A valine on an exposed strand marks this site on the 3-dehydroquinate dehydratase of Halorhodospira halophila, offering its backbone for hydrogen bonds and its side chain for packing. The binder facing it is an 84-residue minibinder.

Target sequence: MPKLLLLHGPNLNRLGTREPERYGRLTLQDIETRLRSICDAAGVQLCSAQSNHEGELIDRIHAAADEGVEFIVINPAALTHTSVGLRDALLAVALPFIEVHLSNVHAREAFRQHSYLSDIAEGVITGLGADGYDFAARAAIRRMGGQA

Starting binder: GEEEPIEIDLGIDENDTYDDMIKKIEKRIEEEKKKGNEILVQNLEILLRMAKYRKKNGIEPTDVKVVYEYEGEAKQLRLPRRKR

The two are predicted to dock like this:
Amino acid sequence: MPKLLLLHGPNLNRLGTREPERYGRLTLQDIETRLRSICDAAGVQLCSAQSNHEGELIDRIHAAADEGVEFIVINPAALTHTSVGLRDALLAVALPFIEVHLSNVHAREAFRQHSYLSDIAEGVITGLGADGYDFAARAAIRRMGGQA
Amino acid sequence: GEEEPIEIDLGIDENDTYDDMIKKIEKRIEEEKKKGNEILVQNLEILLRMAKYRKKNGIEPTDVKVVYEYEGEAKQLRLPRRKR
């Protein structure tokens, strides 16, 4: 069974109550429930993790290679703009991934205009709220050879 | 189901090399900067970095996409797969 890894970066465990006018009211659990339904319908196993700690996300990416994960969907949150380590982990495992952001990160502060991940991603999706995850999951499934 | 994102036409065709694609994207960025279209410029810059990375690393076009929201609509920028 093909495996998809969904990764959530810092502070996404507070989604649904923090800045709902910017990020919406759907919780992380709501997003994961939606994506699990999409994946189940396509015969894809969904694995997920959230961490506020860069090192834990890096370790999870390394473990994904050992577990036979075929595609990553990642919302790296603020680590998008700061983490060479996350970039290098993704390059080292050489797994394809799609980068997702709930809001348009490039319309905020100047430091949020640079991403360490976007040039190496298979796709970048921003500003579509939780629907961005749906697009990303379906795109990943199709690239793994499934129907979505 | 969801509607597909609305594709923004960059004038890139099936015969363009990465150099041609990059020049077209850079020209569009300059045009849109003059118009003040900051969101489109930001997403074109993402696509430009994607094209440059793939050129540098010898990666064939794989229908790479940037999808973003503008005025309530999903928009798409694309590096098309080269047609045989």

All structures and outcomes here come from computational prediction, and none was measured in an experiment.

The valine is target V124. At the start, the binder's first strand pairs with the backbone of V124 and T126, while its second helix lies across target H106 and the stretch from S118 to V124. Each trial makes one or more swaps in the running best, initially the starting binder, and is compared with it.

What happens when a binder loop takes the swap D to E at position 63? Predicted binding is weaker, so D63 stays. The aspartate hydrogen bonds to target R143 through its backbone, but with glutamate the binder cannot be placed reliably. Both residues have the same charge and backbone, so that contact does not explain the loss.

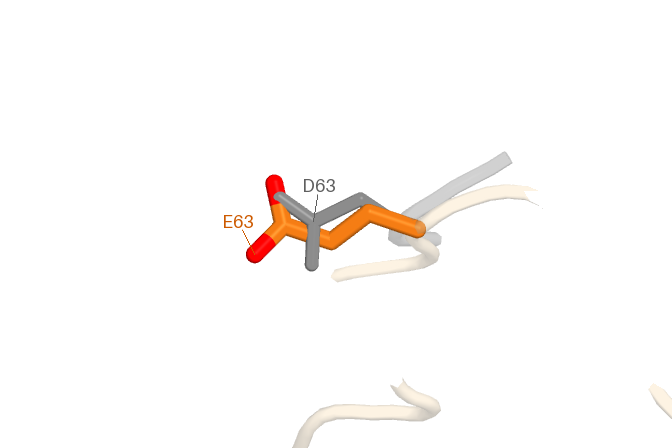
D to E at position 63, overlaid on the earlier pose, with the old side chain gray and the new one orange; target residues, blue in other close-ups, are too distant to appear. Throughout, dashed lines are the polar contacts of just the one model drawn; only those that persist from model to model count as bonds in the text.

How does R to Y at position 49, in the second helix, fare? It scores below the running best and is dropped. R49 hydrogen bonds to target S118, whereas the tyrosine variant has no dependable docked position. A stiff aromatic ring may be unable to reproduce the reach of a flexible, charged arginine.

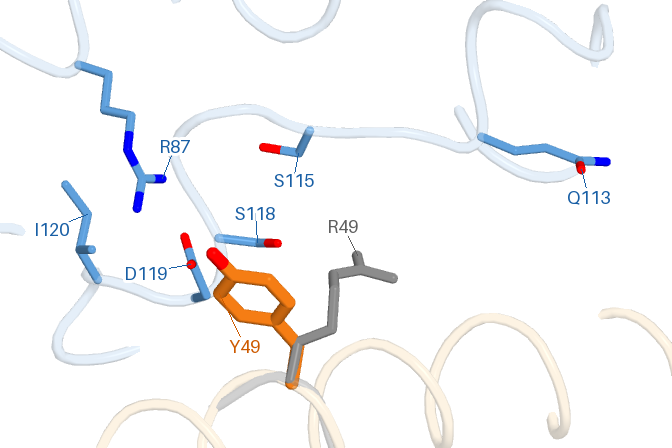
R to Y at position 49, overlaid on the earlier pose near target R87, S118 and D119.

Suppose E to R at position 3 comes together with Q to E at position 42? The pair is predicted to diminish binding, and neither is kept. Binder E3, in a loop, only grazes target F135, while Q42 in the second helix rests against target H106 and hydrogen bonds to its backbone. The variant's placement is uncertain. Glutamate lacks glutamine's hydrogen bond donor, which could matter, but the blame cannot be assigned to either swap.

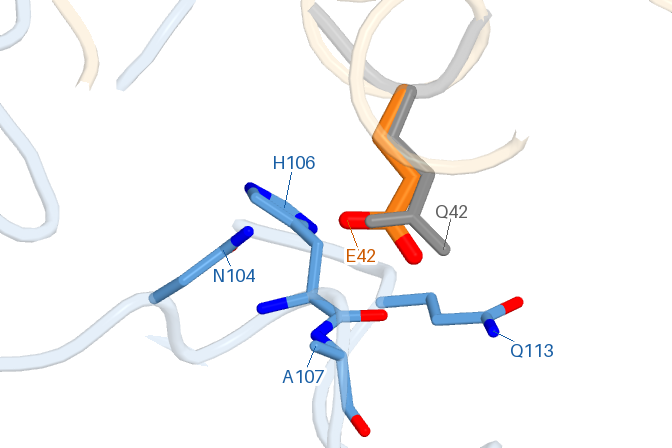
Q to E at position 42, overlaid on the earlier pose beside target N104, H106, A107 and Q113.

What does I to A at position 46 do? It is predicted to be harmful, and I46 remains. From the second helix, the isoleucine presses against target H106 and V124. With alanine no convincing complex emerges, perhaps because a lone methyl group leaves that surface poorly covered.

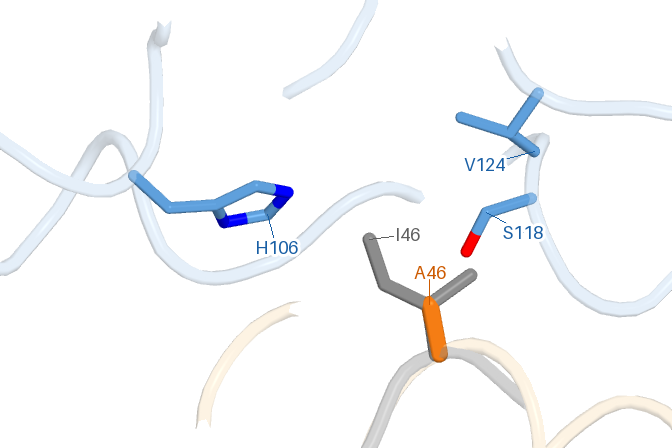
I to A at position 46, overlaid on the earlier pose with target H106, S118 and V124.

In the first strand, what follows from E to D at position 69? The variant is a poorer predicted binder and is set aside. E69 pairs its backbone with target T126 and lies against G127 and L128; with D69 the binding arrangement is unresolved. Aspartate is shorter and generally less comfortable in strands, so it may weaken both the packing and the pairing.

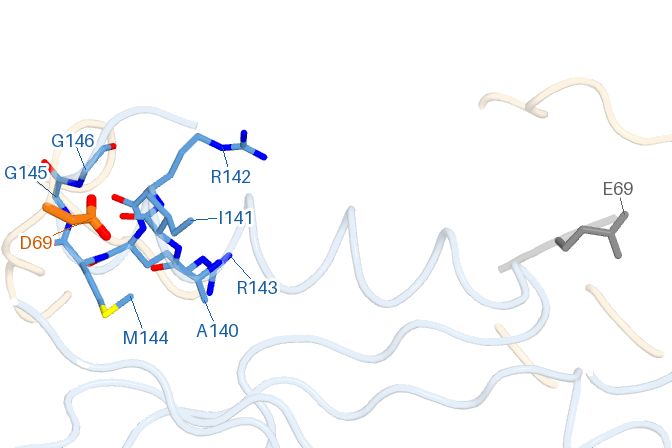
E to D at position 69, overlaid on the earlier pose, with target A140 through G146 drawn.

Next door, what about Y to F at position 68? Predicted binding is stronger, and F68 enters the running best. Either ring only brushes target T126 and L128, so the contacts offer no clear reason why removing the hydroxyl from this strand residue helps.

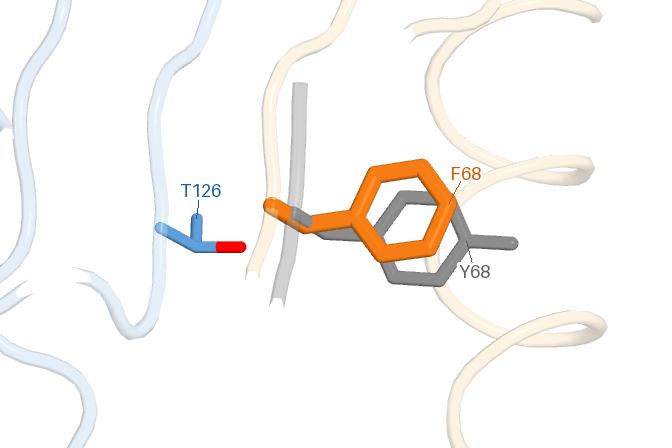
Y to F at position 68, beside target T126.

How does the second helix take R to E at position 54? This swap is predicted to diminish binding sharply, so R54 stays. The arginine hydrogen bonds to the backbone of target D119 and A121 and forms a salt bridge with E122. The glutamate variant has no reliable fit, plausibly because it points a negative charge at carbonyl oxygens and acidic side chains.

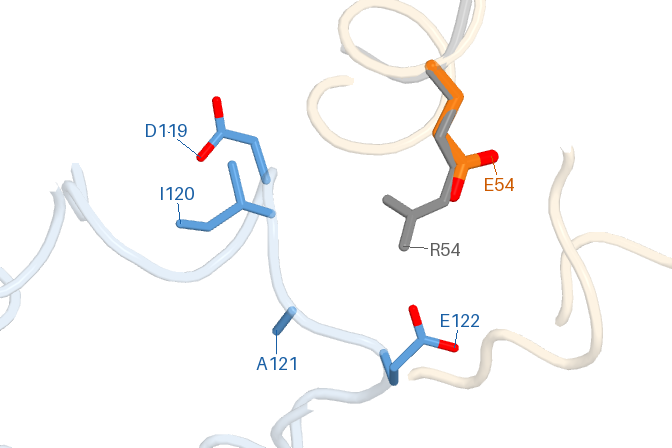
R to E at position 54, overlaid on the earlier pose against target D119 through E122.

What if D to E at position 63 is combined with V to I at position 67? The result scores far above the running best, and both swaps are carried forward. Binder E63 keeps the backbone hydrogen bond to target R143 and adds a salt bridge with it. In the first strand, I67 does what valine did, pairing with target V124 and T126 and leaning on I125. Elsewhere, binder M50 gains contact with target V124, and binder R54 loses its salt bridge to target E122.

The longer acid may reach R143 more easily, and the larger isoleucine may fill space more snugly. Yet E63 alone was predicted to hurt the starting binder, and I67 is not tried alone, so the credit belongs to the pair.

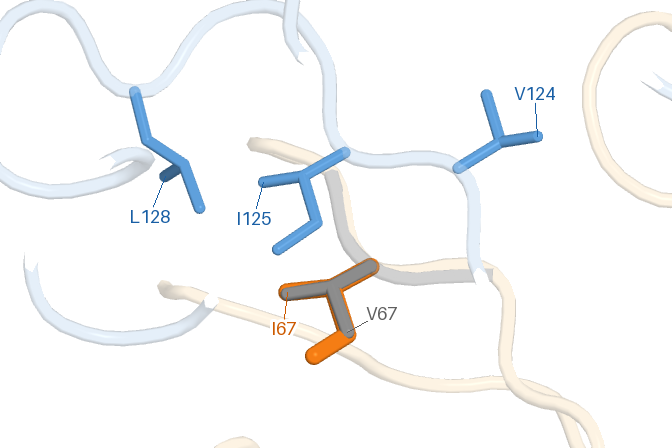
V to I at position 67, with target V124, I125 and L128.

At the binder's amino terminus, what comes of G to A at position 1? Predicted binding is essentially unchanged, and G1 is retained. Neither residue makes lasting contact with the target, so the extra methyl presumably has little to act on.

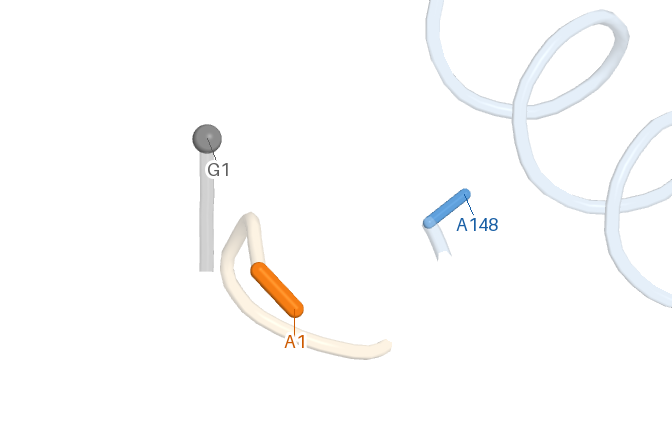
G to A at position 1, with the old binder overlaid on the new pose near target A148.

And how does E to D at position 71 compare? It scores level with the running best and is not adopted. This loop position holds no steady contact with the target before or after, and the swap preserves its charge.

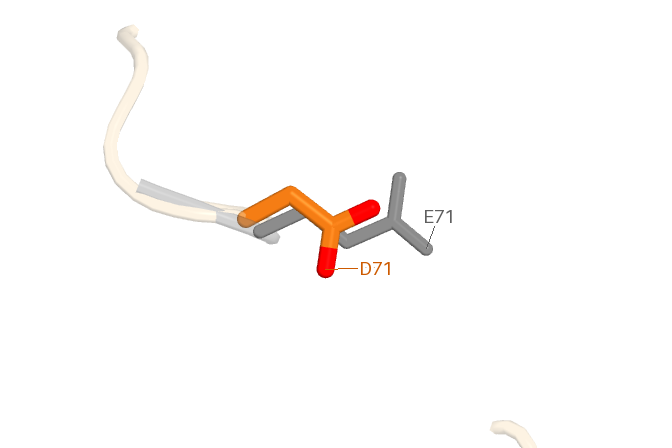
E to D at position 71, with no target residue near enough to draw.

What is the effect of R to K at position 54? It is predicted to be harmless, though with no gain R54 stays. Arginine's hydrogen bonds to the backbone of target D119 and A121 give way to a glancing contact between lysine and target E122. Those bonds therefore seem dispensable, provided a long, positive side chain still faces this acidic patch.

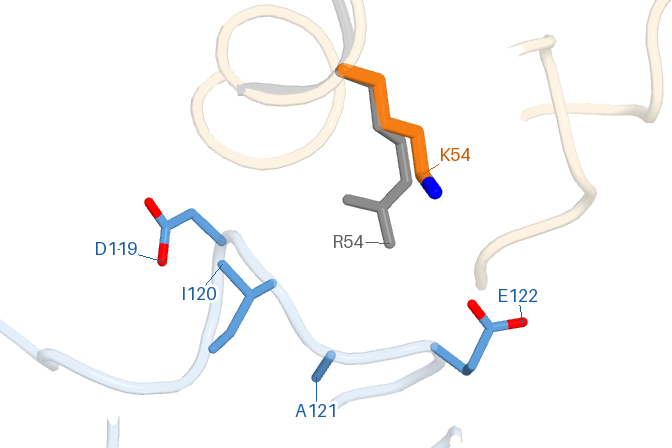
R to K at position 54, facing target D119, I120, A121 and E122.

Also in the second helix, how does E to D at position 45 turn out? The variant is a far poorer predicted binder and is discarded. E45 has no persistent target contact, yet with D45 the complex can no longer be modelled with confidence. Contacts do not account for this. Aspartate is a poorer helix former, so it might unsettle the helix that presents binder Q42, I46 and M50.

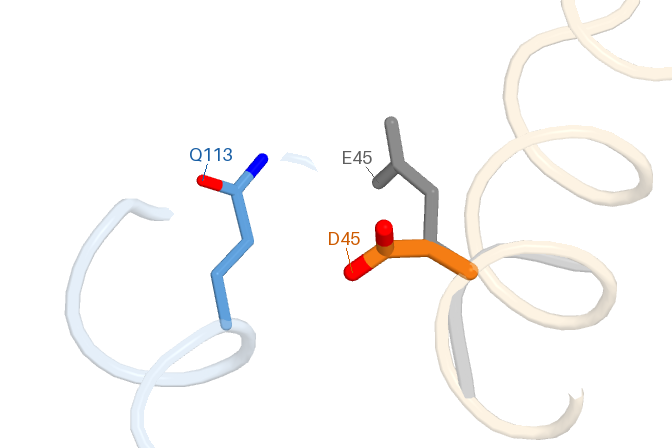
E to D at position 45, overlaid on the earlier pose near target Q113.

Back in the first strand, what does K to I at position 65 bring? It is predicted to boost binding greatly, and I65 joins the running best. Both residues pair with the backbone of target E122 and V124, but lysine also holds its positive charge near target R142. Isoleucine removes that likely repulsion, and its branched shape suits a strand; either effect could contribute. New packing appears nearby as well, with binder E63 against target R143 and binder I67 against target F135.

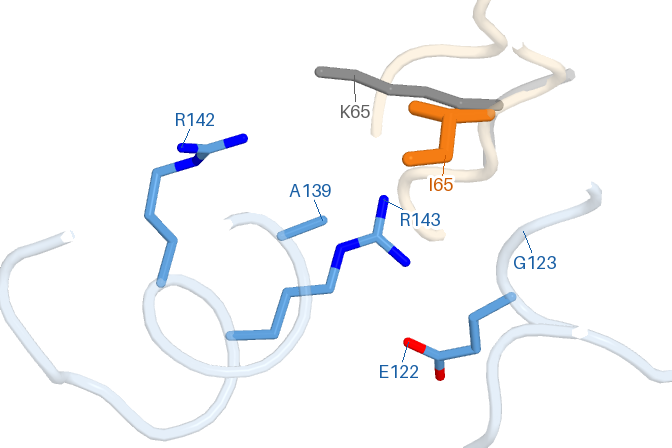
K to I at position 65, among target E122, G123, A139, R142 and R143.

Where does I to T at position 46 land? Predicted binding holds about steady, and I46 is kept. Threonine gives up the contact with target H106 but still meets V124. Since alanine scored lower, albeit in an earlier design, a branched side chain big enough to reach V124 may be what this position needs.

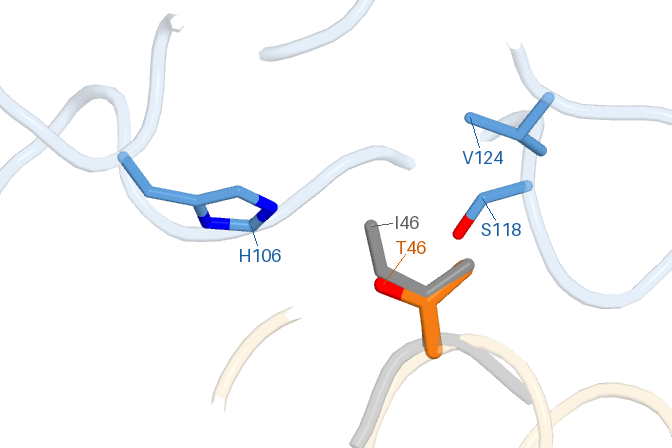
I to T at position 46, with target H106, S118 and V124.

What about E to D at position 4, in the binder's opening loop? It scores about the same, leaving the running best as it is. Both acids merely skim target F135, so shortening the side chain probably costs little.

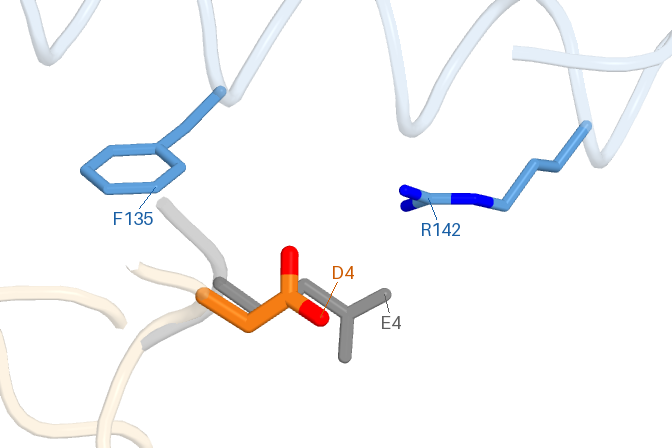
E to D at position 4, near target F135 and R142.

How does the design respond to M to E at position 50? Predicted binding is much weaker, and the swap is rejected. Methionine extends from the second helix to lie on target D119, A121 and G123, while the glutamate variant finds no trustworthy placement. Burying a negative charge beside D119 is likely to be costly where a flexible, nonpolar side chain sat.

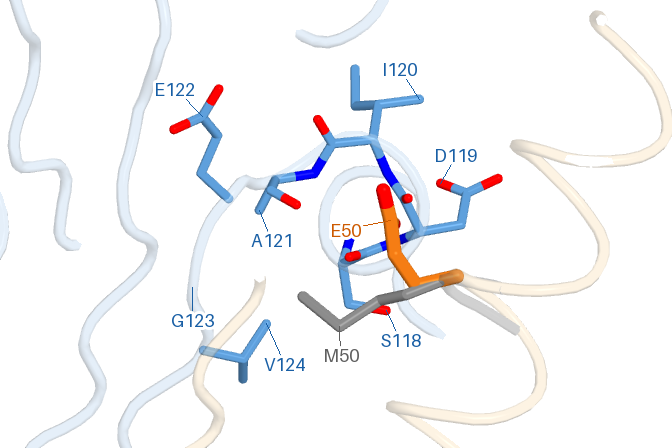
M to E at position 50, overlaid on the earlier pose along target S118 through V124.

What happens with R to V at position 54? It is predicted to be harmful, so arginine remains. Valine loses the hydrogen bonds to target D119 and A121 without forming any stable contact, and binder E63 stops packing against target R143. With lysine tolerated and glutamate strongly disfavored, the position appears to reward length and positive charge.

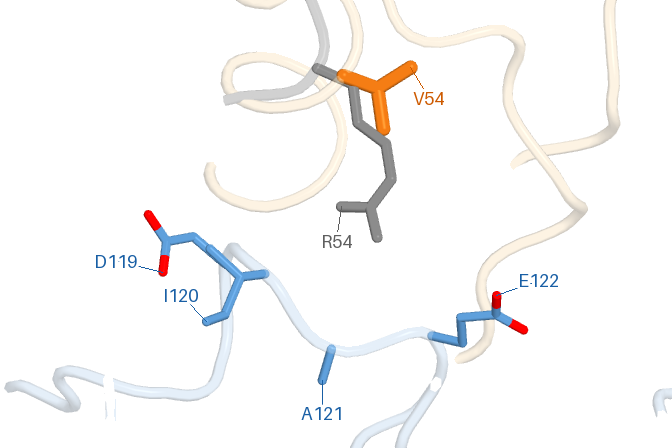
R to V at position 54, opposite target D119 through E122.

How does Q to P at position 42 fare? It is predicted to be neutral, and Q42 stays. In this running best the glutamine simply rests on target H106, without its earlier hydrogen bond, and proline does likewise. Proline often disrupts helices, but this spot seems to accommodate its ring.

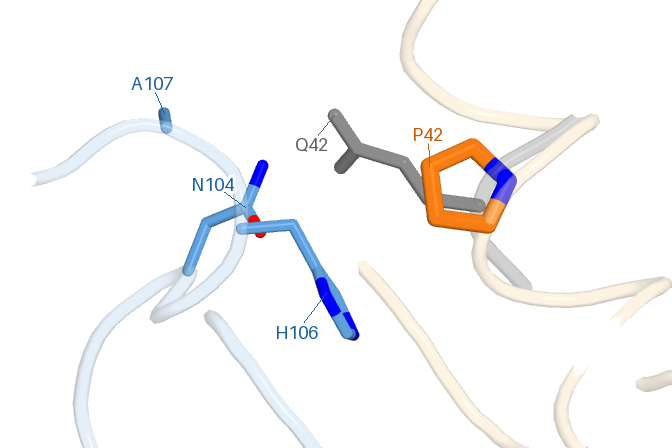
Q to P at position 42, beside target N104, H106 and A107.

The best design overall is a far better predicted binder than the start, with a confidently modelled interface. It carries D to E at position 63, K to I at position 65, V to I at position 67 and Y to F at position 68.

Its sequence: GEEEPIEIDLGIDENDTYDDMIKKIEKRIEEEKKKGNEILVQNLEILLRMAKYRKKNGIEPTEVIVIFEYEGEAKQLRLPRRKR

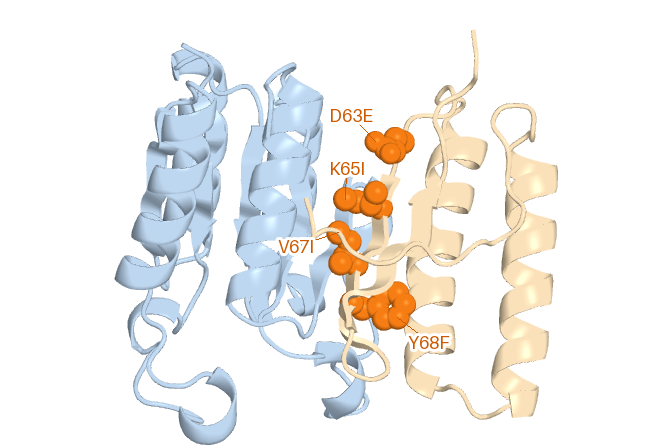
The whole final complex, with the target pale blue, the binder pale orange and side chains that differ from the start as orange spheres.

Against this target, the predictions favor a binder strand paired with the backbone of target E122, V124 and T126. Binder positions 65 and 67 do well with branched, nonpolar isoleucine, which at 65 keeps positive charge away from target R142 and at 67 covers target I125 and F135. Glutamate at binder position 63 reaches target R143, though its benefit appears only in company with I67. Phenylalanine is preferred to tyrosine at 68, and glutamate to aspartate at 69.

On the binder's helix, the predictions favor a residue at 42 that rests on target H106, isoleucine or threonine at 46 against target V124, arginine over tyrosine at 49, nonpolar methionine at 50, and arginine or lysine at 54. Binder Y53 covers target D119 and I120, but its alternatives are untested. The largest predicted losses come from glutamate at 50 or 54, facing the target's acidic patch, and from aspartate at 45 within the helix. Alanine at 46 and valine at 54 are also best avoided.